# Mutations in a minibinder against FlhE

The target is the flagellar protein FlhE from an unclassified Escherichia.

Target sequence: MKAIKTALLLLTLHSSLCLASAGSWSQQSSGGTLTTGEELLVGRVLHAPITVPHNAPVKYITWKINLLTPAPQGLEINLCSTTWCQPLPALAGHLAPARHLSAGGVFHFIYNVRYKGQLIPAMTVVKNQLTIGYGSQS

Starting binder sequence: NNESSLSPEERDFLRRALKAVLRAIEELLEELEDNDDDDEDADEIREEIRELREFAQWARRELAQ

This is the structural model for those sequences.
Amino acid sequence: MKAIKTALLLLTLHSSLCLASAGSWSQQSSGGTLTTGEELLVGRVLHAPITVPHNAPVKYITWKINLLTPAPQGLEINLCSTTWCQPLPALAGHLAPARHLSAGGVFHFIYNVRYKGQLIPAMTVVKNQLTIGYGSQS
Amino acid sequence: NNESSLSPEERDFLRRALKAVLRAIEELLEELEDNDDDDEDADEIREEIRELREFAQWARRELAQ
Repeated sequence: MKAIKTALLLLTLHSSLCLASAGSWSQQSSGGTLTTGEELLVGRVLHAPITVPHNAPVKYITWKINLLTPAPQGLEINLCSTTWCQPLPALAGHLAPARHLSAGGVFHFIYNVRYKGQLIPAMTVVKNQLTIGYGSQS
Repeated sequence: NNESSLSPEERDFLRRALKAVLRAIEELLEELEDNDDDDEDADEIREEIRELREFAQWARRELAQ
């Protein structure tokens, strides 16, 4: 964490990002395939641009998750950074966090299905899309 | 026993996430063995492994508290 935060801080000095007090970023990645319920699936990493201040407060989270097959009963979704995890209530949505969440760094979607046993069909997350809106650092 | 700000449910989630991340790292390491060192895909795999290790390290620290 320390080295990544330090590098991101150095790079944000380079950006001179419009002096704007707020911004947003969007990324997408693949999610993978889950074959067994109650085992977690970790999506591929999502990177905040290095110009995003490490401690900038998240103002909103917008997401969309595309599954290959219909969502199984018992699907649970979390968005995690290296300092927080946020449960998400649906395959797509928009929320404002109730507490301070840092907008920089790296993120993963993490999936579970509350069902003990093999999933038939297996759940394939074709794509996870993330948008983070953030405010000025303060 | 070290008190953490994590609820029992959050602690269980992190323990399971750590297990899943370590499995994902193992799979990426196997994929990396099949690539040449100068392959751009290998560099992307190495970066993913490094970042999953950072997540795992964070999760371990949270669980140790």

Every structure and binding outcome described here is a computational prediction rather than a measurement.

## Trial 1: A20S/R50V

A20S/R50V is predicted to diminish binding relative to the reference, the best design so far, which here is the starting sequence. In the binder, A20 on helix 1 rests against target L40, while R50 on helix 2 has no steady partner. The variant cannot be placed reliably on FlhE. A hydroxyl may suit the leucine surface poorly, but the two mutations are not separated.

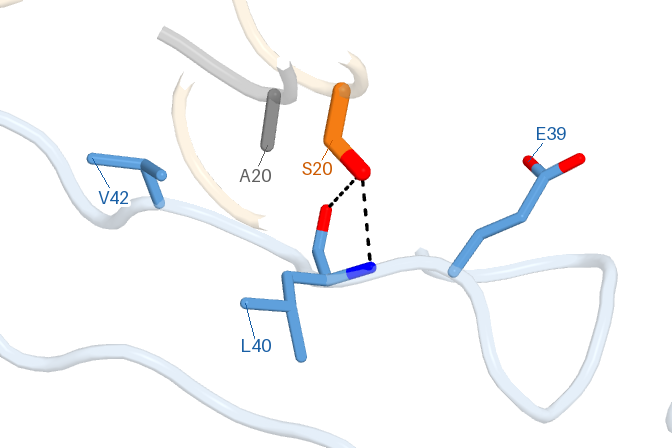
A20S near target E39, L40 and V42, with the old side chain gray, the new one orange and target residues blue. Dashes in these pictures mark polar contacts in a single prediction; a bond that most other predictions lack is treated as absent in the text.

## Trial 2: E54W/F55Y

With E54W/F55Y, predicted binding is diminished. Binder F55 lies against target C80 and I110, whereas E54 makes no lasting contact, and the variant's position is uncertain. Either a tyrosine hydroxyl on this nonpolar patch or the bulk of the adjacent tryptophan could be responsible.

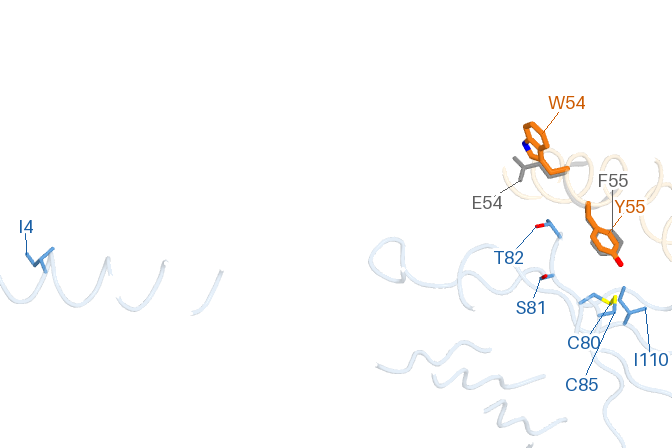
E54W/F55Y with target I4, C80, S81, T82, C85 and I110.

## Trial 3: R16Q/E54Y

The pair R16Q/E54Y is predicted to diminish binding. Binder R16 forms a salt bridge with target E38, hydrogen bonds to the E38 backbone and to N112, and leans on L40. No dependable complex emerges for the variant. Glutamine, shorter and neutral, cannot supply the salt bridge, although Y54 may also contribute.

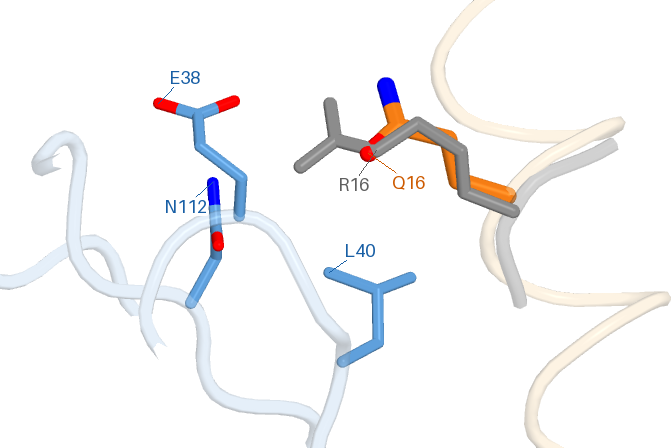
R16Q beside target E38, L40 and N112.

## Trial 4: E10Q/F55E

Introducing E10Q/F55E is predicted to diminish binding. Binder E10 has no stable contact, so the likelier cause is exchanging the F55 ring for a carboxylate beside target C80 and I110, where charge would be costly to bury. The modelled arrangement is too uncertain to confirm this.

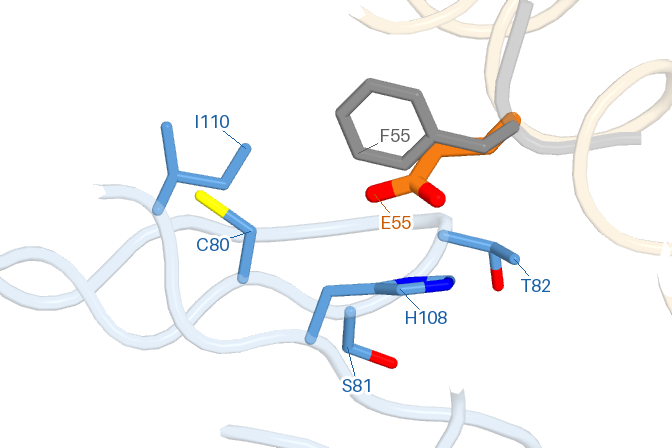
F55E with target C80, S81, T82, H108 and I110.

## Trial 5: E54K/R60K

E54K/R60K is predicted to boost binding, and the variant becomes the reference. Binder K54 grazes target T82, position 60 still has no steady partner, and binder E47 gains packing against target H47. These modest changes do not clearly explain the gain or assign it to either mutation.

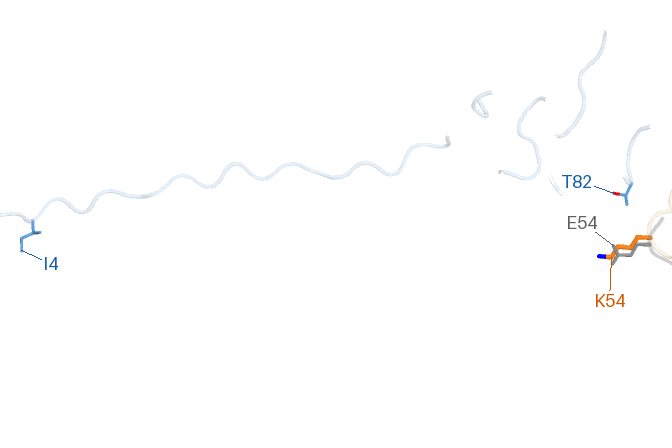
E54K near target I4 and T82.

## Trial 6: E48L/W58T

Predicted binding is sharply diminished by E48L/W58T. Binder E48 packs against target R44 and V45, with a salt bridge to the former and a hydrogen bond to the latter's backbone. Binder W58 covers target T82, T83, W84 and C85. The variant finds no convincing placement, plausibly because leucine lacks the polar group and threonine the broad ring.

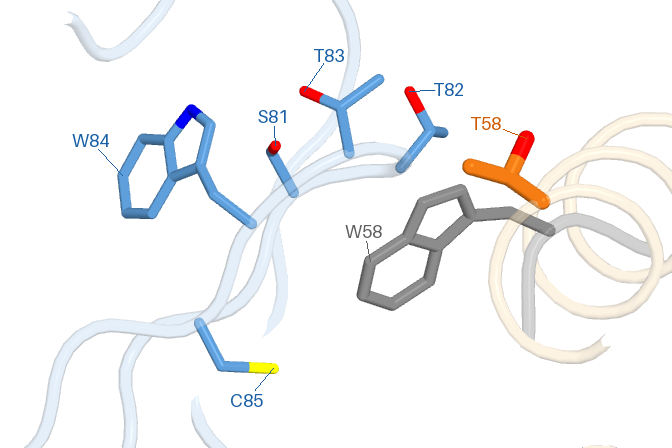
W58T with target S81, T82, T83, W84 and C85.

## Trial 7: E51A/F55V

E51A/F55V is predicted to boost binding greatly, and both mutations enter the reference. Binder A51 keeps the contacts of E51 with target V45 and V106 but leaves H47. Binder V55 gives up target C80 and I110 and only brushes S81, T82 and H108. Elsewhere, binder E48 gains a hydrogen bond to target H108, while binder V21 loosens from target V42. Smaller side chains may let helix 2 settle more favorably, outweighing the lost packing.

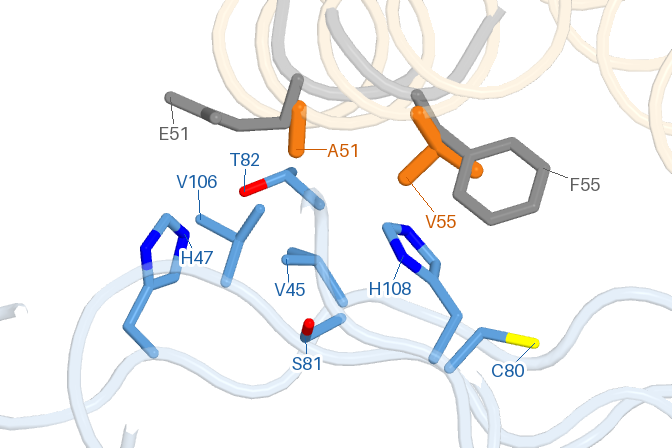
E51A/F55V among target V45, H47, C80, S81, T82, V106 and H108.

## Trial 8: F13I/R61H

Together, F13I/R61H are predicted to diminish binding substantially. Binder F13 spans target L40, N78, C80, C85 and I110, whereas R61 has no consistent contact. The variant's docking is unresolved, but an aliphatic side chain probably covers this patch less fully than a flat ring.

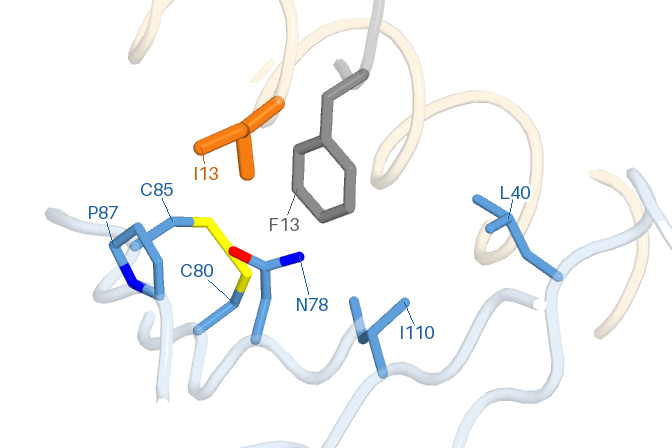
F13I with target L40, N78, C80, C85, P87 and I110.

## Trial 9: F13L/V55L

F13L/V55L is predicted to diminish binding greatly. Binder L13 retains target N78 and C85 but loses L40, C80 and I110, while binder L55 now presses against target H108. The shrunken footprint supports a need for the ring at position 13, although added bulk at 55 may share the blame.

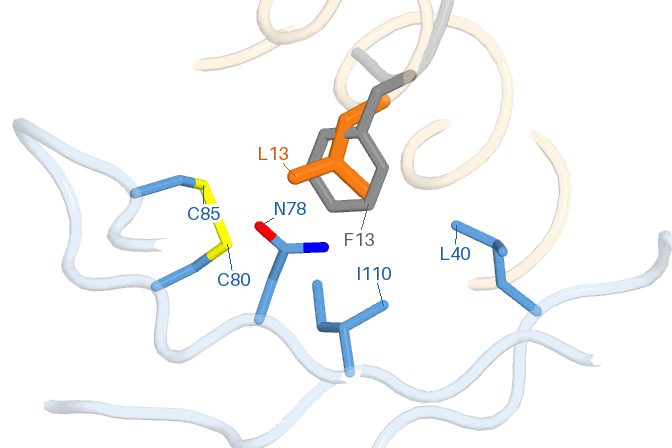
F13L beside target L40, N78, C80, C85 and I110.

## Trial 10: E47S/E48Y

With E47S/E48Y, predicted binding is markedly diminished. Binder E47 packs against and hydrogen bonds to target H47, and binder E48 hydrogen bonds to target H108 and the V45 backbone. The variant has no trustworthy bound model. Serine may be too short, and tyrosine too bulky, to reproduce these interactions.

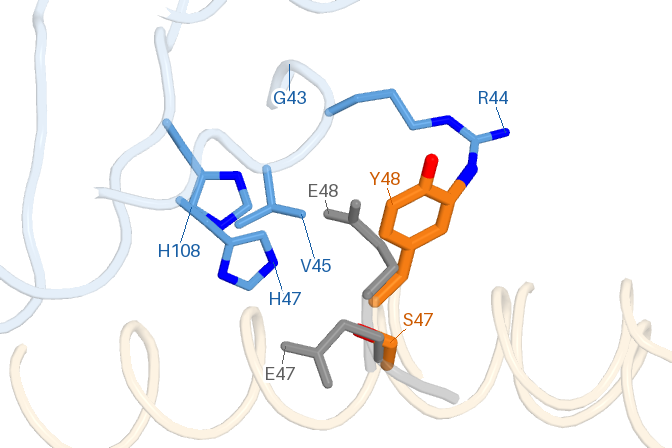
E47S/E48Y with target G43, R44, V45, H47 and H108.

## Trial 11: E9A/V21I

The pair E9A/V21I is predicted to boost binding and is carried into the reference. Binder V21 only skims target V42, whereas I21, one carbon larger, packs against it. Position 9 makes no steady contact in either form. Restored hydrophobic packing is the more evident explanation, though an effect of E9A is not excluded.

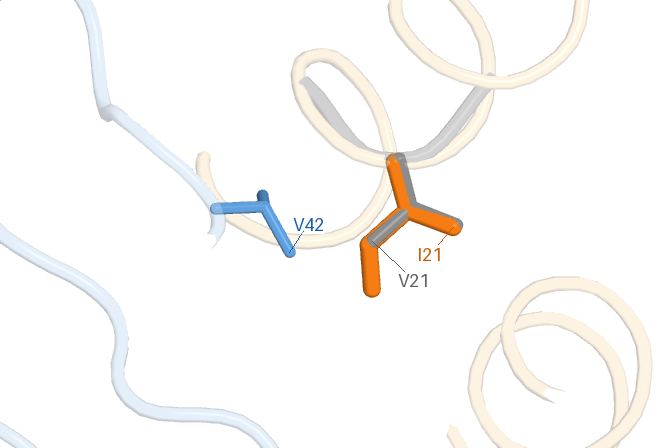
V21I next to target V42.

## Trial 12: E48P/K54L

Introducing E48P/K54L is predicted to diminish binding. Binder P48 scarcely reaches target R44 and V45 and loses the glutamate's hydrogen bonds; proline may also distort the helix. Binder L54 packs against target T82 and binder W58 gains a hydrogen bond to the target T83 backbone, apparently without compensating.

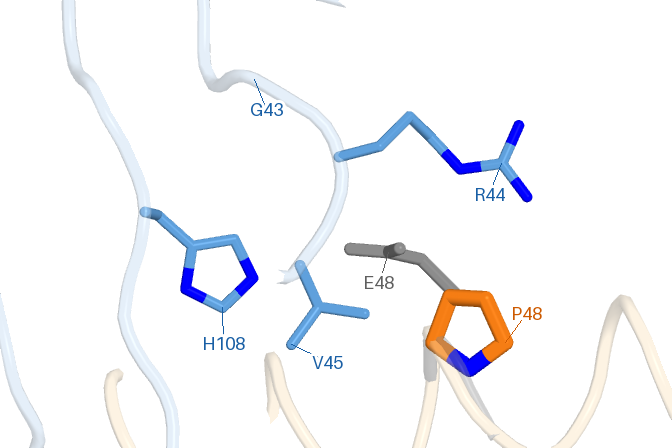
E48P with target G43, R44, V45 and H108.

## Trial 13: R16I/L52F

R16I/L52F is predicted to diminish binding severely. Isoleucine cannot reproduce the polar bonds of binder R16 with target E38 and N112, and phenylalanine may crowd target H108, where binder L52 rests. Without a reliable model of the complex, both explanations remain open.

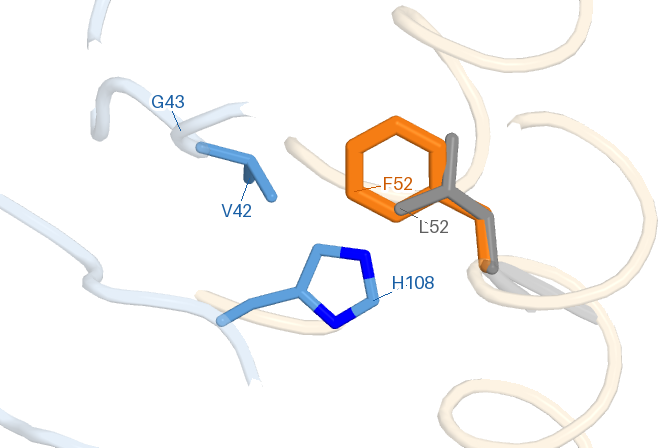
L52F, laid onto the earlier design's pose, with target V42, G43 and H108.

## Trial 14: E48V/L52H

Predicted binding is greatly diminished by E48V/L52H. Valine lacks the carboxylate that links binder E48 to target H108 and the V45 backbone, and histidine puts a polar ring where binder L52 meets H108. Either could unsettle this region, though the variant's own contacts cannot be determined.

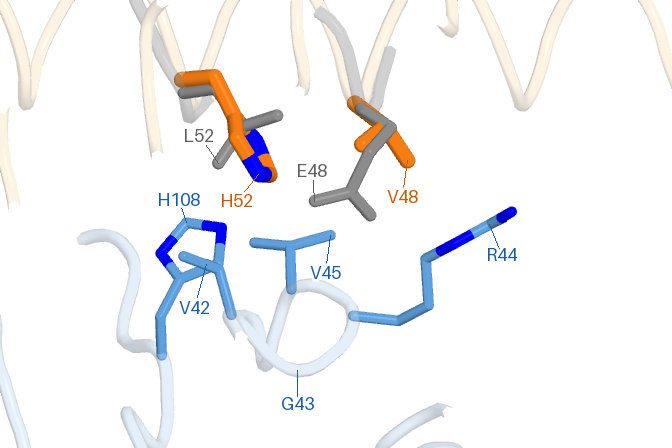
E48V/L52H, laid onto the earlier design's pose, with target V42, G43, R44, V45 and H108.

## Trial 15: S7T/V55F

S7T/V55F is predicted to diminish binding. Binder F55 recovers its packing against target C80 and I110, but the hydrogen bond from binder E48 to target H108 disappears. Since binder loop position 7 has no steady contact before or after, the result suggests that the ring at 55 costs more in helix placement than it returns in packing.

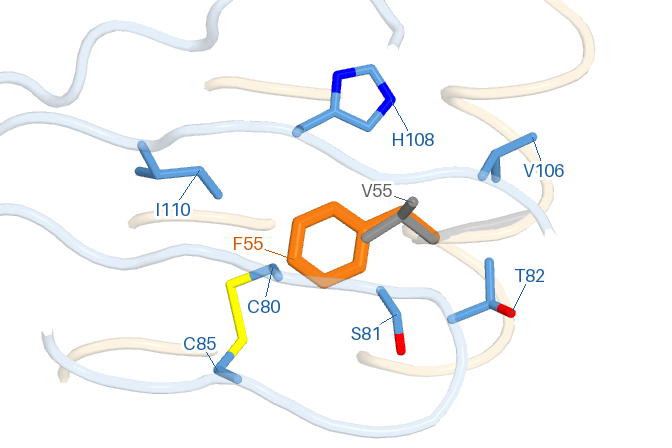
V55F among target C80, S81, T82, C85, V106, H108 and I110.

## Trial 16: I21V/A51E

The double reversion I21V/A51E is predicted to diminish binding strongly. Binder V21 retains only a glancing contact with target V42, and binder E51 keeps target V106 but loses V45. Binder E48 again loses its bond to target H108, which may therefore depend on small residues at both 51 and 55. The cost of each reversion is not isolated.

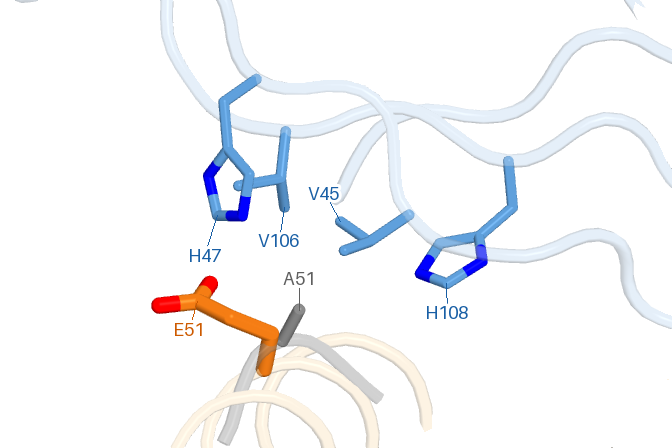
A51E with target V45, H47, V106 and H108.

## Trial 17: L29E/D41E

L29E/D41E is predicted to leave binding essentially unchanged, so the reference stands. Neither binder position engages FlhE steadily, before or after mutation. A salt bridge appears between binder R23 and target E39 without evident benefit.

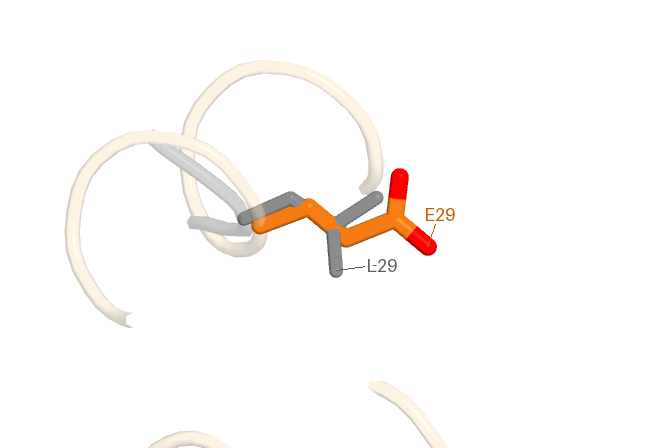
L29E, with no target residue close enough to be drawn.

## The final design

The best design is the variant from trial 11, carrying E9A/V21I/E51A/E54K/F55V/R60K. Together these mutations are predicted to boost binding greatly over the start, and the interface is modelled with confidence.

Final binder sequence: NNESSLSPAERDFLRRALKAILRAIEELLEELEDNDDDDEDADEIREEIRALRKVAQWAKRELAQ

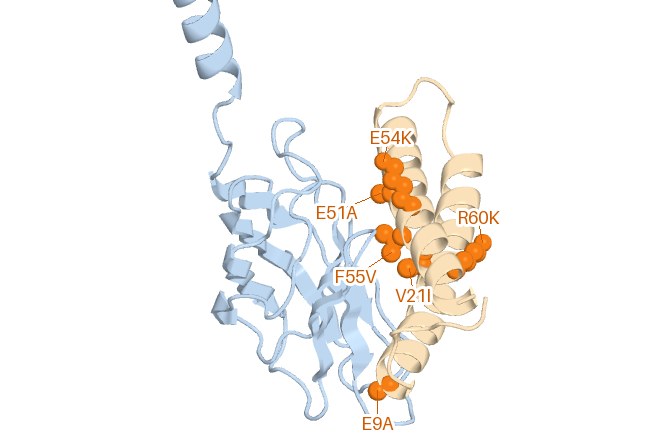
The final complex, with the target pale blue, the binder pale orange and side chains that differ from the start as orange spheres.

## What FlhE wants from a binder

Because mutations come in pairs throughout, preferences at single positions are inferences. On binder helix 1, the predictions favor phenylalanine at 13 across target L40, N78, C80, C85 and I110, and arginine at 16 for target E38 and N112. They also favor alanine at 20 against target L40 and isoleucine at 21 to reach target V42.

On helix 2, they favor glutamate at 48 for hydrogen bonds to target H108 and the V45 backbone, leucine at 52 against H108, and tryptophan at 58 across target T82 to C85. Between these anchors, small nonpolar side chains fare best: alanine at 51 and valine at 55.

The predictions disfavor aliphatic replacements for binder F13, loss of the polar groups of R16 or E48, rings at 52 and a small residue at 58. They also disfavor glutamate at 51 and bulky or acidic residues at 55, even where a larger side chain adds packing of its own.